Student: How does a binder cover exposed greasy side chains while also satisfying the charges and backbone groups around them? That is the problem at this site on ribosome-binding factor A from Thermoprotei.

The target is: MEKGILLNKLTRAEEALRKVVVPGYNIDVISSGIVSKLRISNDGRKLAVYLNFSSKEPACLFRRFISDTVWSTIAENIRDTLVNISLFDEVLVLDDSSESLLIQLE

The starting minibinder, of 89 residues, is: GIEELAEELAKKVVEKFKSEGFKPSFLLSGSPSAAKELVRTFMGFAAKALGEGDPEKLEEALEKDEELRELFLKAYQKFVEMLKKEAQQ

Structure prediction before any mutation:
Amino acid sequence: MEKGILLNKLTRAEEALRKVVVPGYNIDVISSGIVSKLRISNDGRKLAVYLNFSSKEPACLFRRFISDTVWSTIAENIRDTLVNISLFDEVLVLDDSSESLLIQLE
Amino acid sequence: GIEELAEELAKKVVEKFKSEGFKPSFLLSGSPSAAKELVRTFMGFAAKALGEGDPEKLEEALEKDEELRELFLKAYQKFVEMLKKEAQQ
Repeated sequence: MEKGILLNKLTRAEEALRKVVVPGYNIDVISSGIVSKLRISNDGRKLAVYLNFSSKEPACLFRRFISDTVWSTIAENIRDTLVNISLFDEVLVLDDSSESLLIQLE
Repeated sequence: GIEELAEELAKKVVEKFKSEGFKPSFLLSGSPSAAKELVRTFMGFAAKALGEGDPEKLEEALEKDEELRELFLKAYQKFVEMLKKEAQQ
């Protein structure tokens, strides 16, 4: 039903994200721990991707050691990938801790 | 060099990971939460493999040593690659 459709969209989003690699390393943004969580709107048209950009948790190995320039590339690649699967009208990429946008508006 | 050390460390962690009964397919195909636990588990086993005993002391060393950071990033990358290969076989 509606929940099943939302779960399917989230699964498709996660599958797409597993193809997005971290620049300089042969590892995807899910497996690296860079992606913290995904949130989908109730109507399924908007997706928010939260990254461990400013996290201070010890388990965030890549967060502490990747430059700010690499982070902006990651955020752009995530947004572009998720826009390209044509499931969402809007894709936001945010810092999980502050909930601030990591990509400027168009 | 660093690539050989990273591969050696990754192999040791894979061996400990499997000896503890963890299943690669579950953790690699899971949510972002599962990936976070995989990183935490890697750091714990890597610390033990190096004789540190305490992941927090390892984290402190990583903040101060650029070469050690690169070693661990490459080792984690290789660890994930090895687990993915095993999950597909």

Tutor: It has to balance burying nonpolar surface against taking water away from polar groups. All structures and binding changes here come from a model's assessment of each mutant's interface, so they are computed rather than measured.

Student: In the starting binder, K36 forms a salt bridge with target E57, and L73 lies against target Y25, L61, F62 and F65. What does K36N+L73M do?

Tutor: Predicted affinity increases, making this the running best. N36, in helix 3, hydrogen-bonds to target N52 and the V35 backbone, while M73, in helix 5, meets target Y25, L61 and F62. The short amide may suit this polar spot, though either substitution could be responsible.

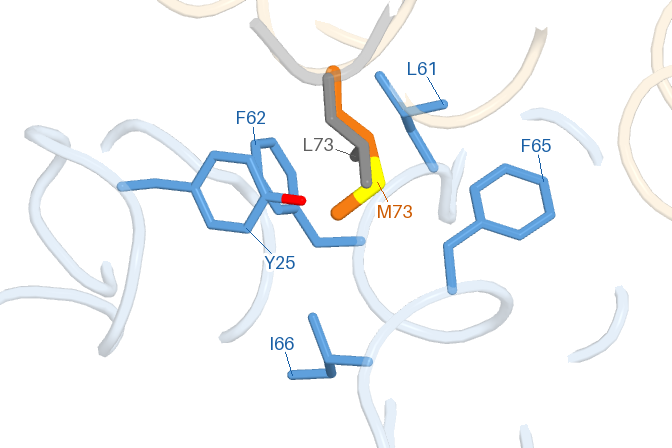
L73M beside target Y25, L61, F62 and F65, with the old side chain gray, the new one orange and target residues blue. The close-ups each come from a single predicted structure, whose polar contacts are dashed; the discussion ignores those that don't recur across predictions.

Student: Binder F72, in helix 5, only grazes target L61. What about F72Y?

Tutor: On its own it increases predicted affinity, and it is carried forward. Y72 rests more fully against target L61, although binder M73 and Y76 lose that contact. No hydrogen bond from the new hydroxyl to the target appears, so adjusted packing is the likelier cause.

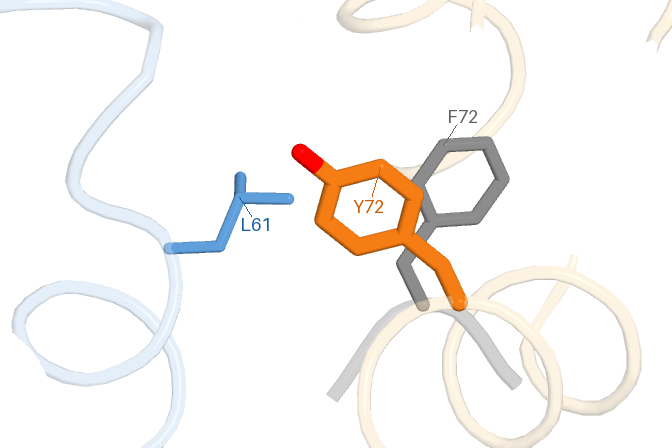
F72Y beside target L61.

Student: And R69V+Q77H? Binder R69 touches target F65, while Q77 contacts target Y25 and I27 and hydrogen-bonds to the N26 backbone.

Tutor: Predicted affinity decreases sharply. V69 still reaches F65 and H77 keeps the hydrogen bond, but the ring loses Y25 and I27, and binder V80 also leaves I27. Poorer coverage of that target loop may contribute.

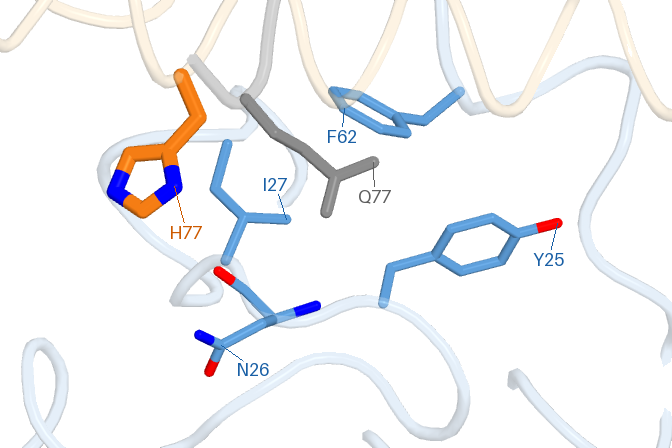
Q77H with target Y25, N26, I27 and F62.

Student: Binder G1 has no stable target contact, and R40, in helix 3, just brushes target E57 and A59. How does G1S+R40E fare?

Tutor: There is a large decrease in predicted affinity. S1 remains uninvolved and E40 touches A59, while binder Y72 and Q77 lose packing. Placing a carboxylate near target E57 plausibly causes repulsion.

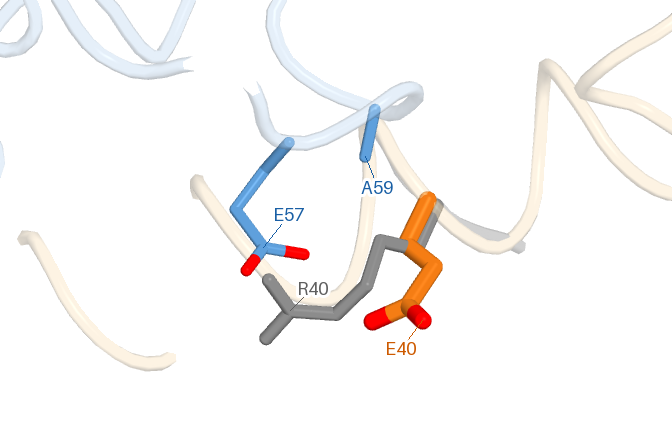
R40E near target E57 and A59.

Student: N36K+E63K replaces the binder's hydrogen-bonding asparagine and a helix 4 glutamate paired with target R64. What follows?

Tutor: Predicted affinity decreases. K36 finds no steady partner, and K63 puts positive charge beside R64. Both the lost hydrogen bonds and the charge reversal probably cost something.

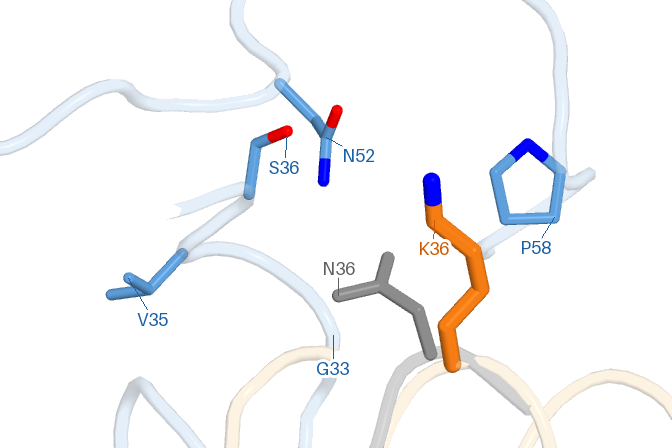
N36K with target G33, V35, S36 and N52.

Student: The binder's loop residue S31 skims target E14 and I30. Its Y76 sits against target I27 and F62 and hydrogen-bonds to the backbone of the target's own S31. What about S31H+Y76V?

Tutor: Predicted affinity decreases steeply, and the binder cannot be placed reliably, so there are no new contacts to read. Valine lacks both tyrosine's ring and its hydroxyl, a plausible cause, but histidine may contribute.

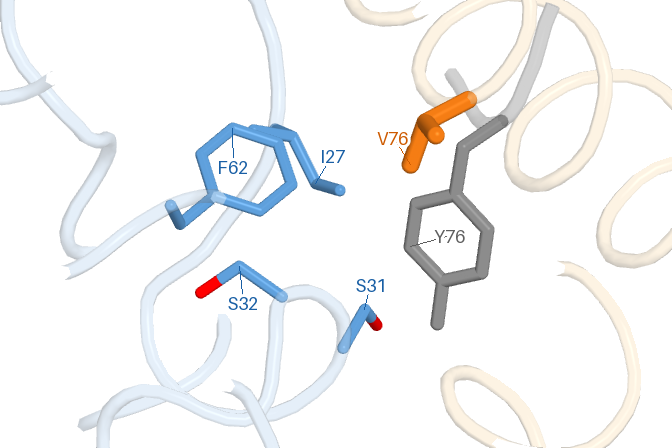
Y76V with target I27, S31, S32 and F62.

Student: N36D+Y76F alters the binder side chains that bond to the target backbone at V35 and S31. What happens?

Tutor: Again predicted affinity decreases greatly, with no trustworthy arrangement of the complex. Both replacements roughly preserve shape but cannot donate a side-chain hydrogen bond, which may be what these backbone sites need.

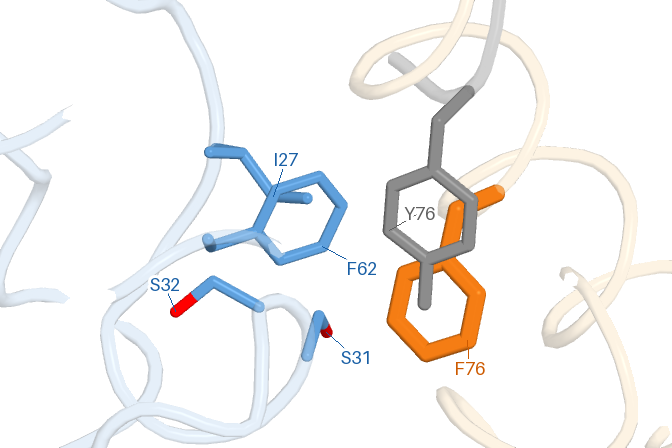
Y76F with target I27, S31, S32 and F62.

Student: In the running best, R69 contacts target F65, and M73 lies among target Y25, F62 and F65. How does R69K+M73G compare?

Tutor: This mutant decreases predicted affinity. K69 retains F65, but G73 hardly reaches the target. Glycine probably leaves a gap among the aromatic rings and may loosen helix 5.

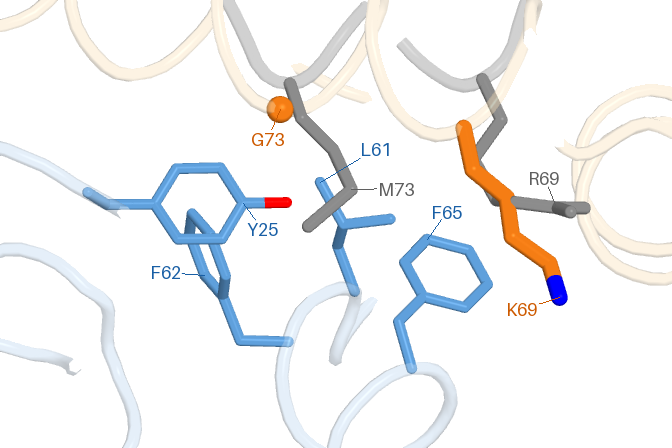
R69K+M73G with target Y25, L61, F62 and F65.

Student: Binder E59 touches target P58 and forms a salt bridge with R64, while binder Y76 bonds to target S31. What does E59D+Y76F give?

Tutor: A large decrease in predicted affinity. D59 keeps P58 and the salt bridge, and F76 contacts target I27, S32 and F62. The missing backbone hydrogen bond is a likely cause, although binder Y72 also loses target L61.

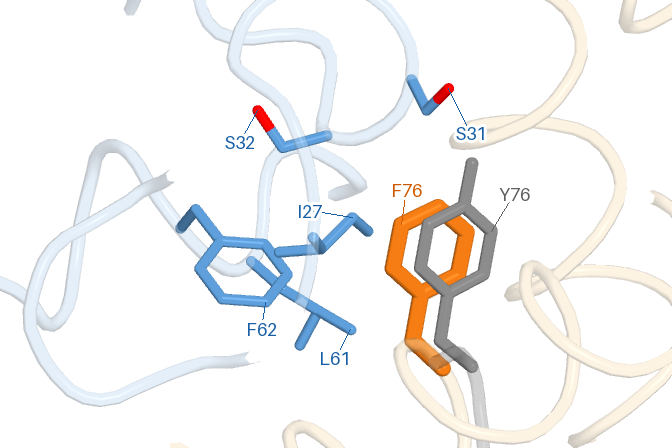
Y76F among target I27, S31, S32, L61 and F62.

Student: Binder P32 begins helix 3, against target E14, V35 and K37. What if it changes along with that same tyrosine, in P32A+Y76F?

Tutor: Predicted affinity decreases markedly. A32 gains a backbone hydrogen bond to E14 but gives up proline's packing. F76 touches target I27, S32, L61 and F62 without bonding to S31, suggesting that nonpolar contact does not replace the hydroxyl.

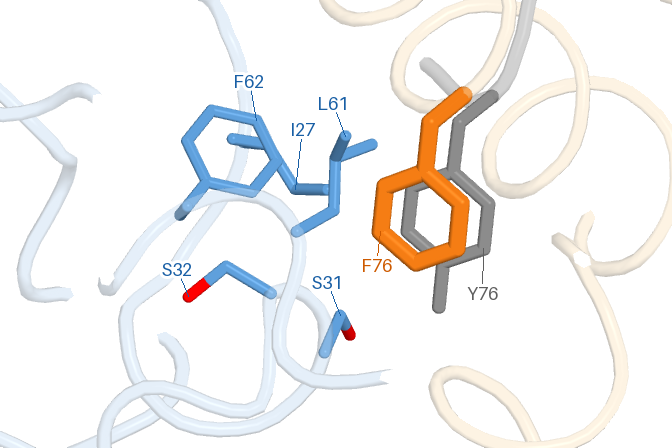
Y76F beside target I27, S31, S32, L61 and F62.

Student: What about E59H+R69T? Binder E59 has target P58 and R64 as partners, and binder R69 has target F65.

Tutor: Predicted affinity increases, and both substitutions join the running best. H59 trades the salt bridge for a hydrogen bond to the P58 backbone, T69 keeps F65, and binder M43 now reaches P58 too. A better fit along this target loop may explain it, but the two effects cannot be separated.

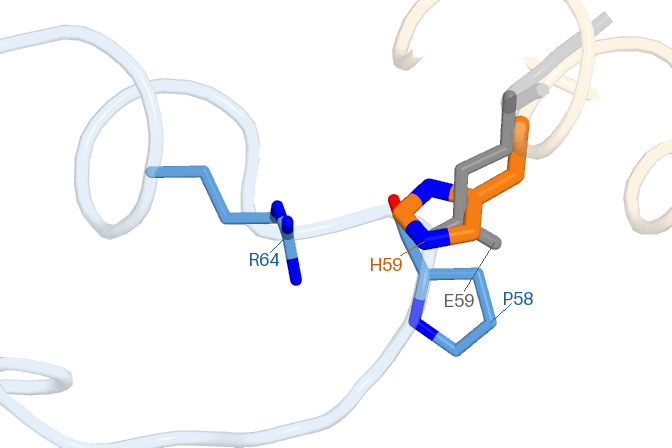
E59H with target P58 and R64.

Student: Binder P32 now contacts target E14 and V35, and V39, further along helix 3, touches target A59. How does P32I+V39N do?

Tutor: Predicted affinity decreases substantially. I32 spreads onto target I30, S36, K37 and L38, and N39 bonds to the target S31 backbone, but binder N36 loses target N52. Despite the added contacts, the bulkier residue may shift the helix unfavorably, or burying asparagine may be costly.

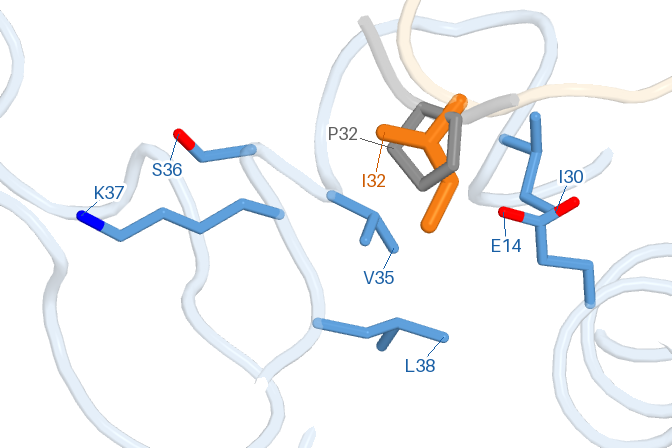
P32I with target E14, I30, V35, S36, K37 and L38.

Student: Binder Y72 leans on target L61, and Q77 holds the target loop from Y25 to I27. What comes of Y72F+Q77M?

Tutor: Predicted affinity is essentially unchanged, so the running best stays. F72 scarcely meets L61, while M77 loses the N26 backbone bond but covers target Y25, I27 and F62. Since tyrosine was favored at 72 earlier, methionine's packing may be offsetting its removal.

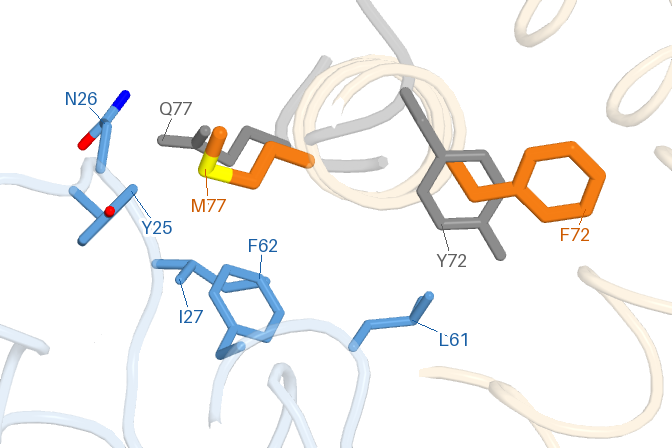
Y72F+Q77M with target Y25, N26, I27, L61 and F62.

Student: And S29K+L62A? Binder S29 lightly touches target R18, and L62, in helix 4, rests on target L61.

Tutor: Here predicted affinity decreases. K29 hydrogen-bonds to R18 through its backbone, but A62 leaves L61 and only brushes target R64. Losing nonpolar bulk is a reasonable explanation, though lysine near arginine could also hurt.

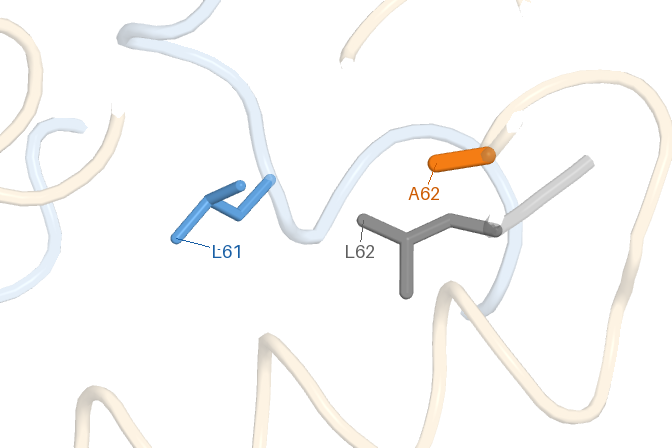
L62A beside target L61.

Student: Binder R40 now forms a salt bridge with target E57, and Y76 still bonds to target S31. What does R40E+Y76F do?

Tutor: Predicted affinity decreases strongly, and no dependable binding position emerges. Charge repulsion and the missing hydroxyl could both contribute, consistent with the earlier mutants carrying either substitution.

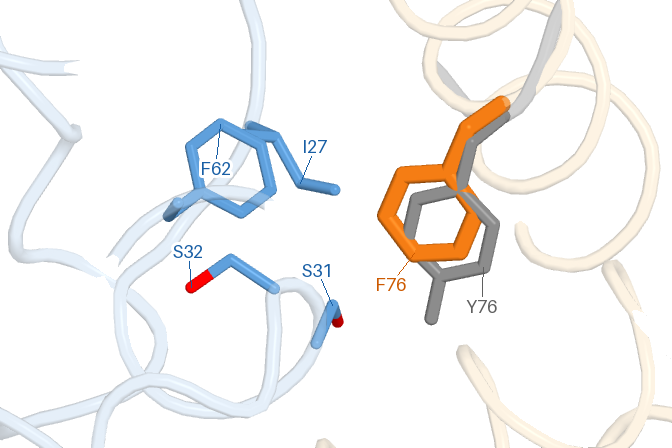
Y76F, overlaid on the earlier design's pose, with target I27, S31, S32 and F62.

Student: Binder H59 touches target P58 and bonds to its backbone, while E81, in helix 5, grazes target N26. What about H59A+E81D?

Tutor: The decrease in predicted affinity is large. A59 touches P58 without the bond, and D81 has no lasting contact. Binder R40, Y72 and V80 also lose packing, so the shorter side chains may unsettle the wider interface.

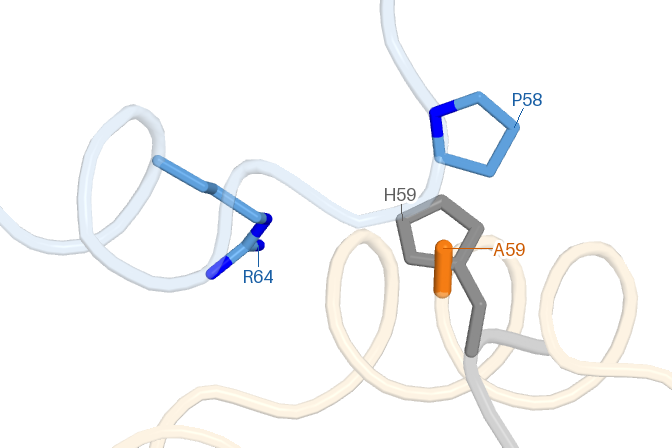
H59A with target P58 and R64.

Student: Binder M43, in helix 3, contacts target P58 and A59, and L62 contacts target L61. How does M43A+L62M turn out?

Tutor: Predicted affinity increases, and this becomes the running best. A43 meets target A59 and L61, and M62 reaches target F65. Binder P55 gains target A59, and binder L58 and H59 gain L61, although H59 leaves P58 entirely. Less bulk at 43 with a flexible chain at 62 may let helix 4 settle against the target.

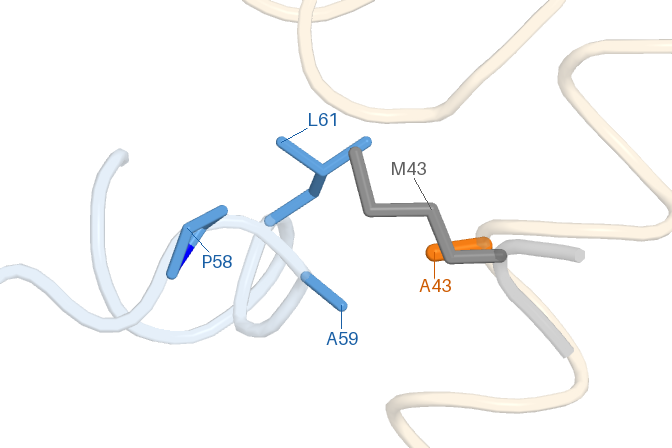
M43A with target P58, A59 and L61.

Student: Binder Q77 now lies against target Y25, I27 and F62, still bonded to the N26 backbone. What does Q77A do?

Tutor: It decreases predicted affinity. A77 barely reaches I27, and binder E81 loses a hydrogen bond to target N26. This single substitution shows that the glutamine contributes in the model, probably through its reach across the loop.

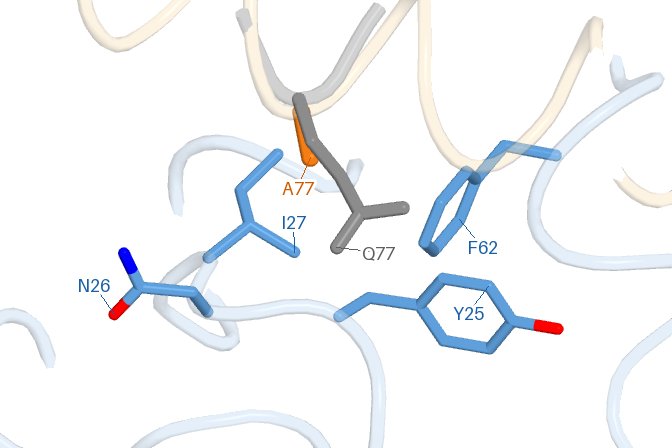
Q77A with target Y25, N26, I27 and F62.

Student: Which design is best overall?

Tutor: The one carrying K36N+M43A+E59H+L62M+R69T+F72Y+L73M. Its predicted affinity is far above that of the start, and its interface is modelled with confidence.

Its sequence is: GIEELAEELAKKVVEKFKSEGFKPSFLLSGSPSAANELVRTFAGFAAKALGEGDPEKLHEAMEKDEELTELYMKAYQKFVEMLKKEAQQ

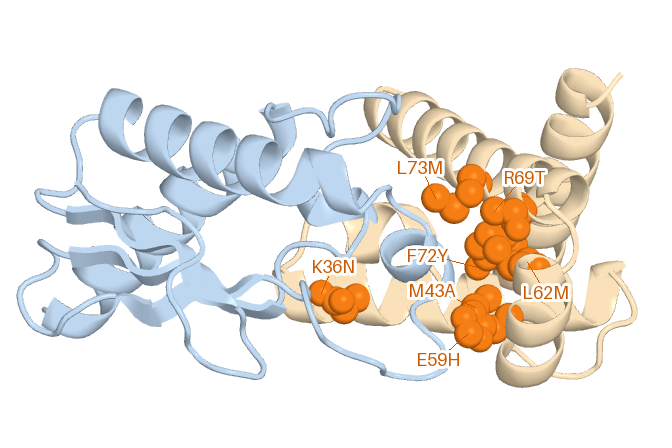
The final complex, with the target pale blue, the binder pale orange and side chains that differ from the start as orange spheres.

Student: So what does this target want from a binder?

Tutor: The predictions favor nonpolar cover for target Y25, I27, L61, F62 and F65, supplied by binder M62, Y72, M73 and a long side chain at 77, either glutamine or perhaps methionine. They also favor hydrogen-bond donors facing the target backbone: binder N36 toward V35, and Y76 toward S31. Around these, they favor binder P32, a positive R40 near target E57, a small A43 together with M62, and H59 together with T69.

They disfavor stripping binder positions 62, 73 or 77 down to alanine or glycine, and placing like charges beside target E57 or R64. Only positions 72 and 77 are changed in isolation, so the rest is inferred from pairs. Among those, the most consistent warning is against removing the Y76 hydroxyl, since every mutant lacking it shows a large decrease in predicted affinity.